# Fitting a nanobody to a mixed polar and nonpolar surface

How does a binder cover a greasy patch without stranding the polar groups around it? This site on the small peptidoglycan-associated lipoprotein from Paenibacillus poses that problem. A helix and a nearby strand offer isoleucine, leucine, valine and tyrosine, mixed with arginine, glutamine and exposed backbone. Burying nonpolar surface is generally favorable, but polar groups that lose their water need new partners.

The target sequence: MRKLLLLALLVTLITGCSSNDREKAIDYLVKNQTNDVTVIVFGDKPSERSYIIDLQKNLQYINENLRTDNPIANVSYIDVSEKQQYNLEEIFKIQTYPHIIVFEKNQIVLEAQTPDEIVRFYEKEK

The starting nanobody (VHH): QVQLQESGGGLVQAGGSLRLSCAASGSISNFNILTWYRQAPGKQREWVATMFMNSIIDYASSVEGRFTLSRDNAKNTVYLQMNSLKPEDTAVYYCNLEHIGKEYWGQGTQVTVSS

Folding the sequences together gives this model.
Amino acid sequence: MRKLLLLALLVTLITGCSSNDREKAIDYLVKNQTNDVTVIVFGDKPSERSYIIDLQKNLQYINENLRTDNPIANVSYIDVSEKQQYNLEEIFKIQTYPHIIVFEKNQIVLEAQTPDEIVRFYEKEK
Amino acid sequence: QVQLQESGGGLVQAGGSLRLSCAASGSISNFNILTWYRQAPGKQREWVATMFMNSIIDYASSVEGRFTLSRDNAKNTVYLQMNSLKPEDTAVYYCNLEHIGKEYWGQGTQVTVSS
Repeated sequence: MRKLLLLALLVTLITGCSSNDREKAIDYLVKNQTNDVTVIVFGDKPSERSYIIDLQKNLQYINENLRTDNPIANVSYIDVSEKQQYNLEEIFKIQTYPHIIVFEKNQIVLEAQTPDEIVRFYEKEK
Repeated sequence: QVQLQESGGGLVQAGGSLRLSCAASGSISNFNILTWYRQAPGKQREWVATMFMNSIIDYASSVEGRFTLSRDNAKNTVYLQMNSLKPEDTAVYYCNLEHIGKEYWGQGTQVTVSS
């Protein structure tokens, strides 16, 4: 876990030629958060009802069983087909949708496609 | 802790309009599901409309075309605009918010439509 976080930090520093836009985009995505975890779902169209419900249930499971002391509350869905302040697809190299990025503070700790992957991530930390 | 406050109910003649408000207190991400229900005396609670986050809106067939959901994010408030009201719209209207498995209810606001 720590070695992966250090590797992600090093990759960010190595790609520093666009670091200003990436840091600004991350700050934008996690801003105004009092919780240390932020979940961003990227879609290429408005979200489907079933996906929203599935994500709610998976995050509920995490909050009730795995992160009872520090529940996840900061969750957003971003439709990249709408006008965005940053080119998020290029910055995060998003190729398939839906795409999930989980931040702990300003650090990416998980990239996933399904809500269930978030559950499995926090189960391993348990 | 999230609390919901409905307002905007009252007495109106058939064909009239009312706008209900559901104001949420506390800090809530926009990843929520907000639903209006209504309940007339002696009847089961009836689904009226649901807003998934700020975008997807579903209406019950009995109100579609007459009722409109909207949201003011700056005020953390969802509105139910009710037009062309009918006596059968008479009920206590409740807002419900679901955020990551937590469910919150308002106390309800009475809407009475006279003929």

All structures and changes in binding here come from computation, with nothing measured at the bench. Residues are numbered sequentially along each chain, without an antibody numbering scheme. Every swap is in the nanobody, whose binding loops are CDR1, CDR2 and CDR3, and each mutant is built from and compared with the best design so far.

## The nonpolar patch and its rim

The first mutant combines F to R at position 31 with G to K at position 101, and is predicted to impair binding severely. In the starting design, F31 of CDR1 rests against target I52, L55, Q56 and V75, while G101 of CDR3 grazes target Q56 and Q60. The mutant cannot be placed reliably on the target. A charge in the nonpolar patch is a plausible cause, though the lysine could also contribute.

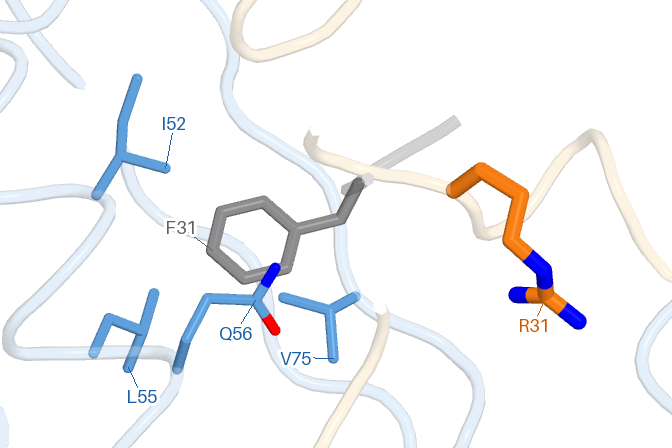
F to R at position 31 is overlaid on the earlier pose, with the old side chain gray, the new one orange, and target I52, L55, Q56 and V75 blue. These views use one predicted model apiece and draw its polar contacts as dashes; the text counts only contacts that most of the models share.

With I to E at position 33 and D to M at position 58, the modelled interaction gets much weaker. Binder I33, in CDR1, lies against target I52, and binder D58, in CDR2, forms a salt bridge with target R49. No dependable structure emerges, but both swaps look chemically mismatched: one puts a charge beside a hydrocarbon, and the other takes away an arginine's partner.

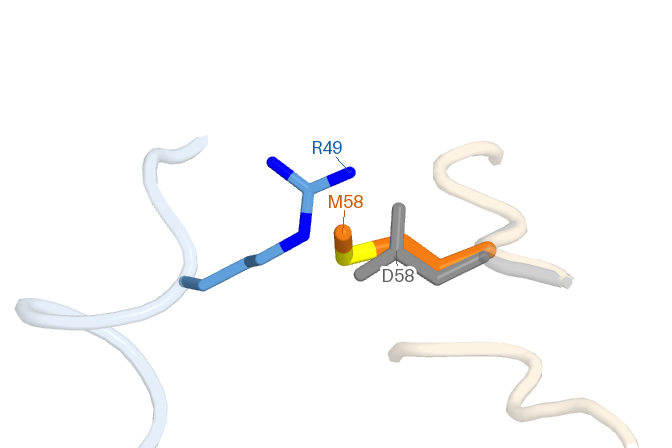
D to M at position 58 is overlaid on the earlier pose beside target R49.

A lone swap, G to A at position 101, is expected to reduce affinity sharply. The glycine's faint contacts with target Q56 and Q60 do not explain so large an effect, and the mutant's placement is uncertain. Perhaps there is no room for a methyl group, or CDR3 needs a backbone shape that glycine adopts most easily.

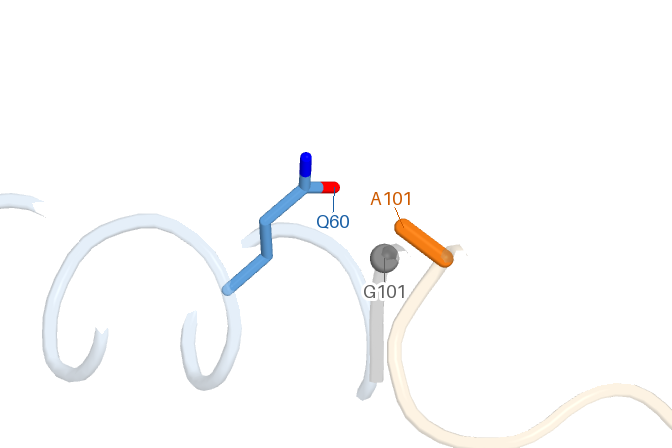
G to A at position 101 is shown near target Q60.

For H to N at position 99 together with G to S at position 101, the predicted effect is negative. H99 of CDR3 touches target A73 and hydrogen-bonds to its backbone, while the new contacts cannot be assigned with confidence. The alanine mutant casts suspicion on the loss of glycine, but this pair does not separate the swaps. The starting design remains the best so far.

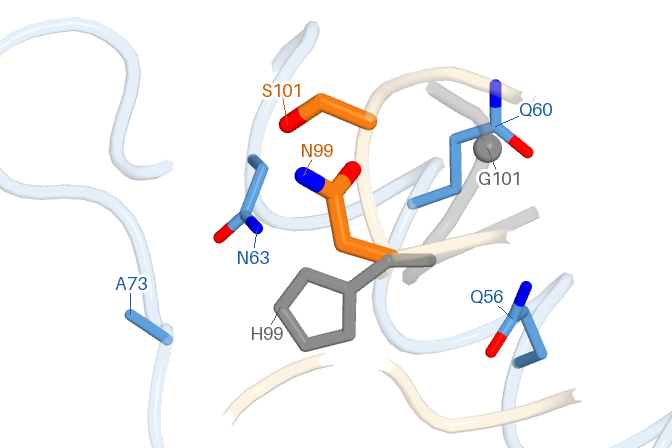
H to N at position 99 and G to S at position 101 appear with target Q56, Q60, N63 and A73.

## CDR2 and its neighboring loops

Changing M to P at position 53 and I to G at position 56 is predicted to improve binding. In CDR2, M53 contacts target I52 and Y77, whereas proline keeps only I52. Binder I56 leans on target E48 and R49, whereas glycine just brushes R49. Elsewhere, binder H99 stops resting on target A73, but hydrogen bonds appear from binder N30 to the target Y77 backbone, from the binder F31 backbone to target Q56, and between the backbones of binder N54 and target S47.

Proline restricts a backbone and glycine frees it, so together they may let the loop settle into a better shape. Both swaps are carried forward.

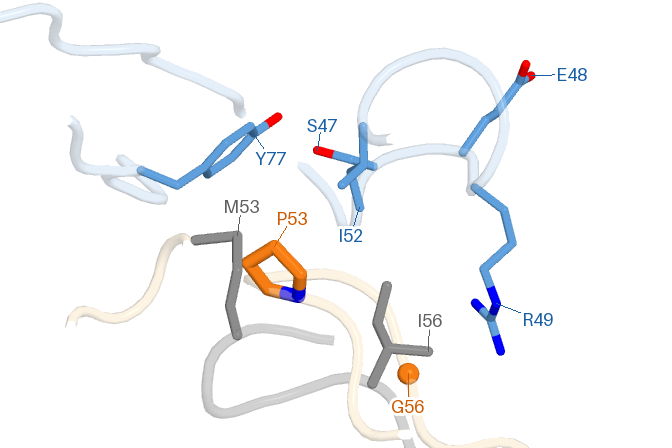
M to P at position 53 and I to G at position 56 appear with target S47, E48, R49, I52 and Y77.

Next come I to T at position 33 and I to T at position 100, which are predicted to weaken binding greatly. Binder I33 now meets target Q56. In CDR3, I100 covers target L59, Q60 and A73 and bonds to Q56 through its backbone. Threonine keeps the branched shape but is smaller and more polar, so lost nonpolar contact is a reasonable guess, with no trustworthy structure to check it against.

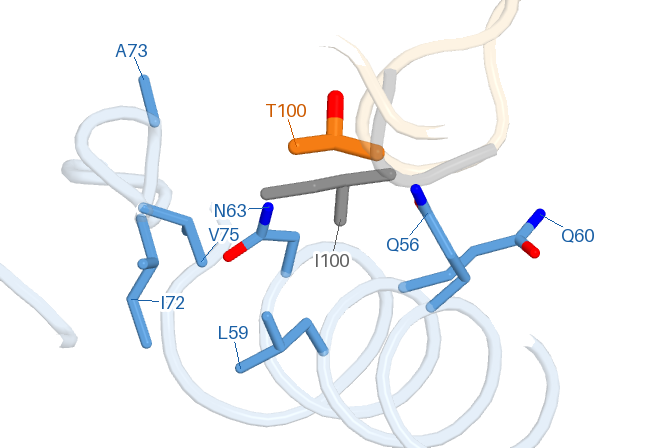
I to T at position 100 is overlaid on the earlier pose among target residues including Q56, L59, Q60 and A73.

Pairing P to T at position 53 with G to S at position 101 has a strongly negative predicted effect. Binder P53 sits against target I52, binder G101 skims target Q56 and Q60, and the mutant finds no convincing position. Both swaps remove residues with unusual backbone preferences, so either loop could be disturbed.

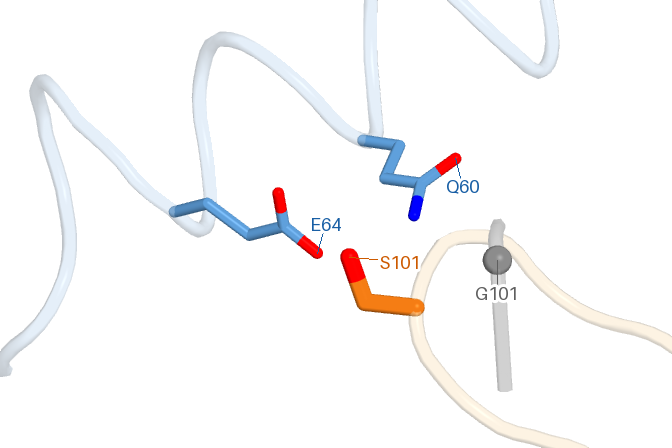
G to S at position 101 is overlaid on the earlier pose near target Q60 and E64.

The modelled interaction gets weaker with F to Y at position 52 and P to L at position 53. The tyrosine retains the ring's contacts with target R49 and I52 and adds a hydrogen bond to R49. The leucine reaches target Y77 as well as I52. However, hydrogen bonds vanish from binder F31 to target Q56, binder N54 to target S47, and binder S55 to target R49. Local gains may be outweighed by a poorer fit nearby.

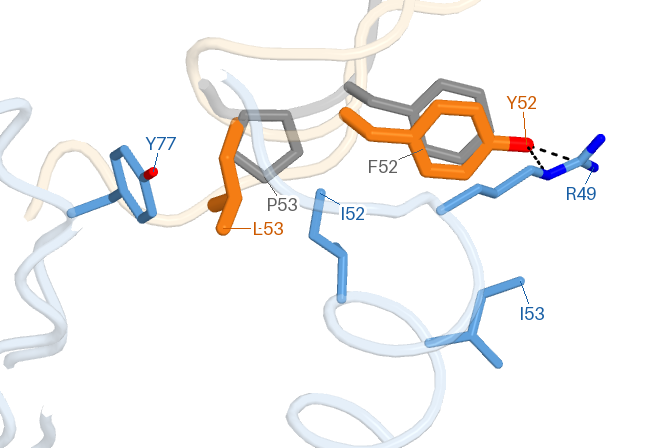
F to Y at position 52 and P to L at position 53 appear with target R49, I52, I53 and Y77.

By itself, F to S at position 52 is predicted to impair binding heavily. Where the ring lies across target R49 and I52, serine makes no lasting contact. Binder F31 gains contact with target I52, but both it and binder S55 lose hydrogen bonds. The ring probably supplies buried surface and helps position its neighbors.

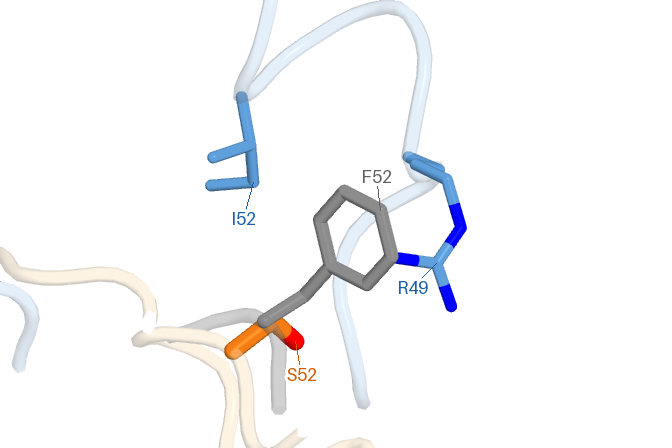
F to S at position 52 is shown beside target R49 and I52.

## Around the tip of CDR2

A mutant with S to V at position 29 and S to Q at position 55 is expected to have reduced affinity. In CDR1, valine turns a glancing contact with target V75 into fuller contact with N74 and V75. In CDR2, S55 hydrogen-bonds to target R49 and the S47 backbone, whereas glutamine only grazes target E82. Backbone bonds from binder F31 and N54 also disappear. The longer side chain may fit the loop poorly, although the valine could share the blame.

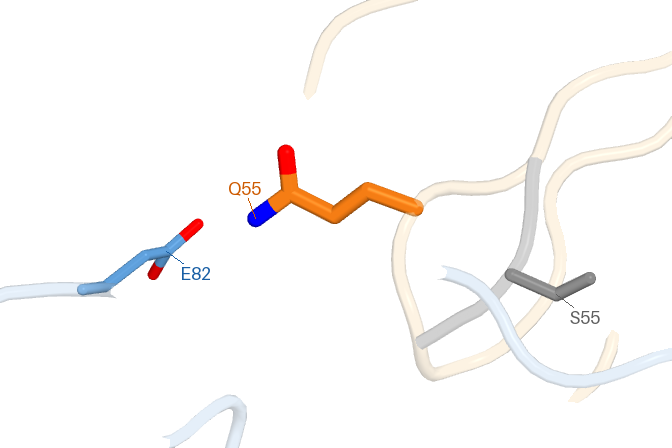
S to Q at position 55 is shown near target E82, with the old binder overlaid on the new pose.

S to L at position 55 with I to M at position 100 makes the modelled interaction far weaker. Leucine loses the serine's hydrogen bonds and finds no stable partner. Methionine touches target L59 and V75, but gives up Q60, A73 and the backbone bond to Q56. Nonpolar character alone seems insufficient, since shape may matter at either position.

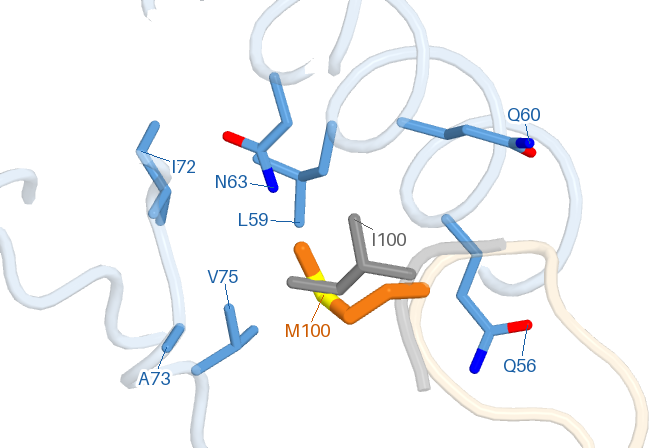
I to M at position 100 appears among target residues including Q56, L59, Q60, A73 and V75.

S to G at position 55 with E to L at position 98 is predicted to strengthen binding. Glycine also loses the serine's hydrogen bonds, so these appear dispensable, at least in this combination. In CDR3, E98 hardly reaches target Q56, while L98 lies against it and bonds to it through the backbone. Binder F31 gains contact with target I52 and binder N54 with target P46, though binder H99 loses its bond to target A73. A more pliable CDR2, better coverage of the target glutamine, or both could be responsible. Both swaps are kept.

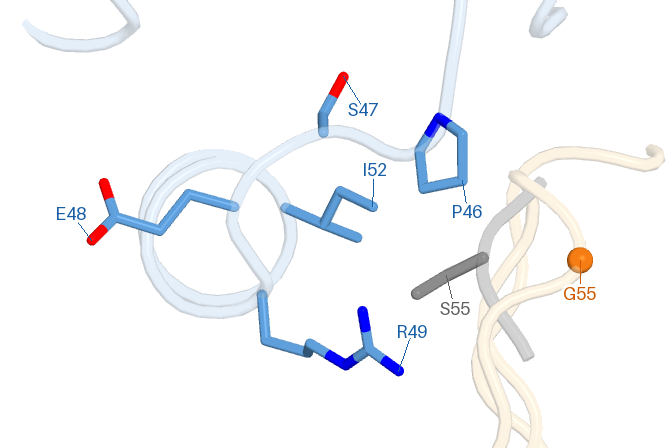
S to G at position 55 is shown with target P46, S47, E48, R49 and I52.

The predicted effect of P to S at position 53 plus I to V at position 57 is large and negative. Binder P53 now contacts target I52 and Y77, and serine holds neither. Position 57 goes from brushing target R49 to bonding with it through the backbone, but the nanobody shifts, and CDR1 loses contacts with target V75, Y77 and Q56. This fits a role for proline in seating the binder, without isolating it.

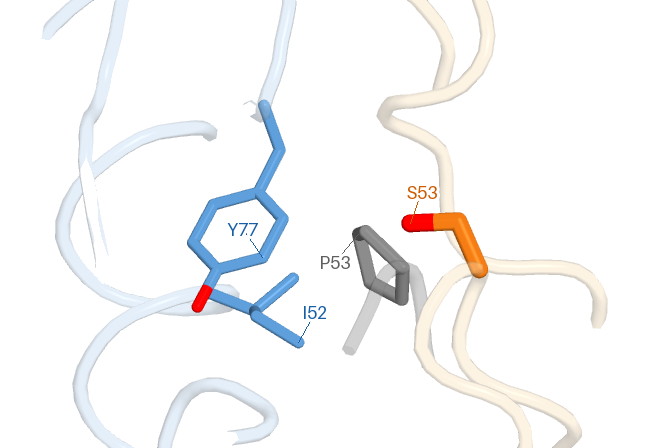
P to S at position 53 is shown beside target I52 and Y77.

Combining I to Y at position 33 with P to D at position 53 is expected to reduce affinity greatly. Binder I33 now nestles against target I52 and I53, and binder P53 against target I52 and Y77. The mutant has no reliable placement. Tyrosine may crowd the helix, and aspartate would bring a charge onto a largely nonpolar surface.

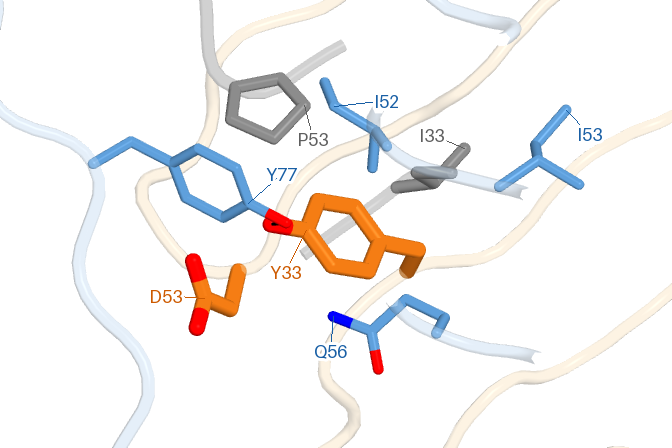
I to Y at position 33 and P to D at position 53 appear with target I52, I53, Q56 and Y77.

## Along the target helix

On its own, H to N at position 99 is predicted to improve binding. Both residues make only slight contact with target Q56, so the local contacts offer no explanation. The benefit may be indirect: binder I100 gains contact with target L59, and binder N54 trades its bond to the target S47 backbone for bonds to the K45 and E48 backbones. This swap is carried forward. Its earlier pairing may have suffered from serine at position 101, although the surrounding design has changed too.

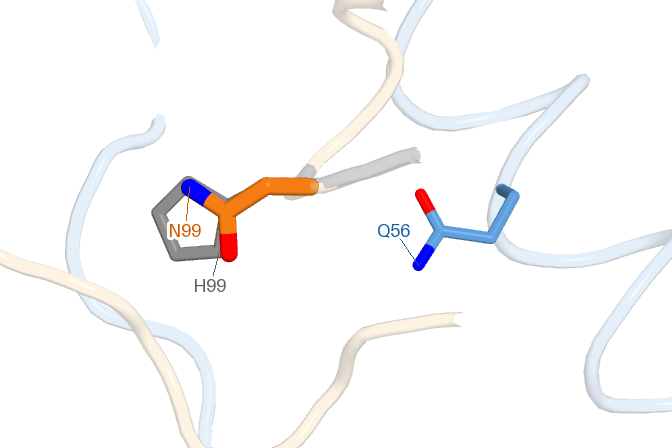
H to N at position 99 is shown near target Q56.

With I to T at position 100 alone, the modelled interaction weakens. Threonine preserves the backbone bond to target Q56 and the contact with V75, but loses L59 and A73. Isoleucine's larger, wholly nonpolar side chain appears better able to span this patch.

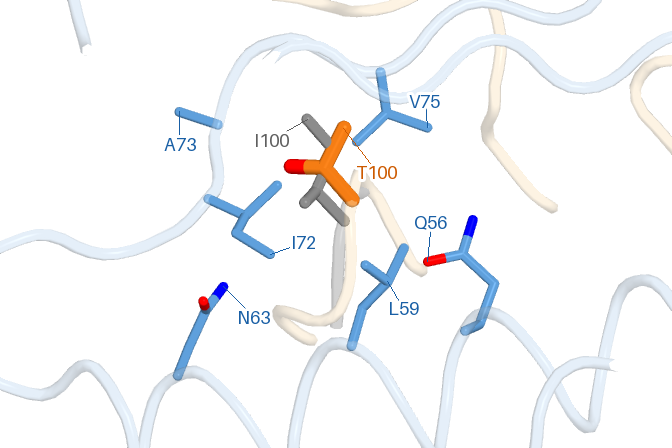
I to T at position 100 appears among target residues including Q56, L59, A73 and V75.

F to L at position 52 together with D to E at position 58 is predicted to weaken binding substantially. Leucine stays against target R49 but loses I52 and I53. Glutamate retains the salt bridge to target R49 and also lies against it. Because the charge pair survives, the missing ring is the likelier cause, consistent with the serine mutant at position 52.

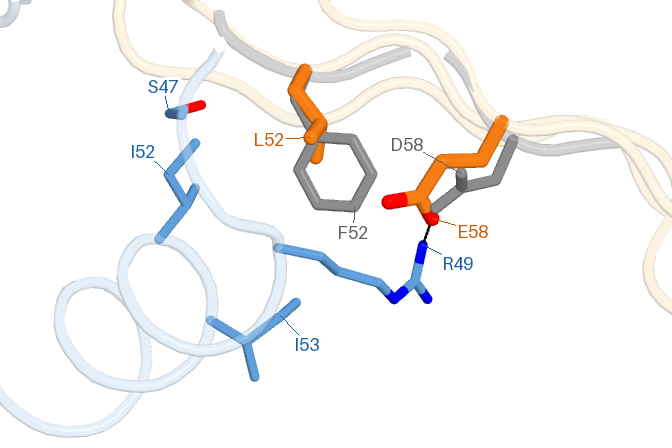
F to L at position 52 and D to E at position 58 appear with target S47, R49, I52 and I53.

## The assembled interface

The best design overall carries M to P at position 53, S to G at position 55, I to G at position 56, E to L at position 98 and H to N at position 99. It is predicted to bind far better than the start, and its interface is modelled with confidence.

Its sequence: QVQLQESGGGLVQAGGSLRLSCAASGSISNFNILTWYRQAPGKQREWVATMFPNGGIDYASSVEGRFTLSRDNAKNTVYLQMNSLKPEDTAVYYCNLLNIGKEYWGQGTQVTVSS

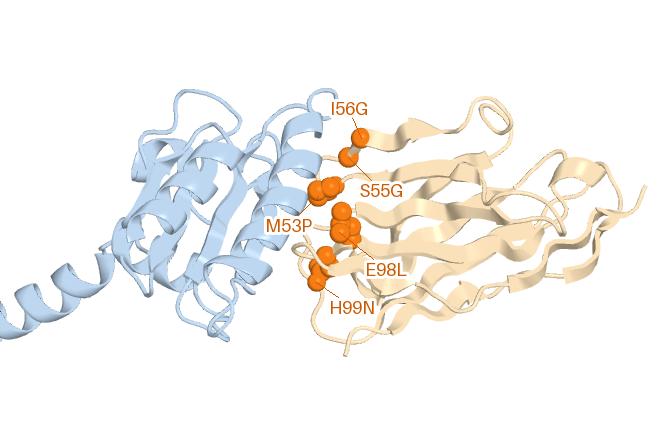
The whole final complex shows the target in pale blue and the binder in pale orange, with side chains that differ from the start as orange spheres.

The predictions favor a nonpolar core of well-fitted shapes. Binder F31 sets an aromatic ring among target V41, I52, L55, L59 and V75, and binder F52 lays another across target R49, I52 and I53. Binder I33 and P53 flank target I52, while binder I100 spans target L59, A73 and V75. Single swaps support F52 and I100 directly, whereas the evidence for the others comes from paired swaps.

Around that core, the favored design satisfies polar groups. Binder D58 supplies a negative charge for target R49, and the small polar binder residues S29, N30 and N54 bond to the target backbone. Target Q56 is held by the backbones of binder F31, L98, I100 and G101.

The predictions also favor glycine at binder position 101 and asparagine at 99, along with glycines at 55 and 56 and leucine at 98 in the combinations tried. They argue against putting charges on the nonpolar patch, shrinking F52 or I100, adding a side chain at 101, or gaining a local contact at the expense of the surrounding fit.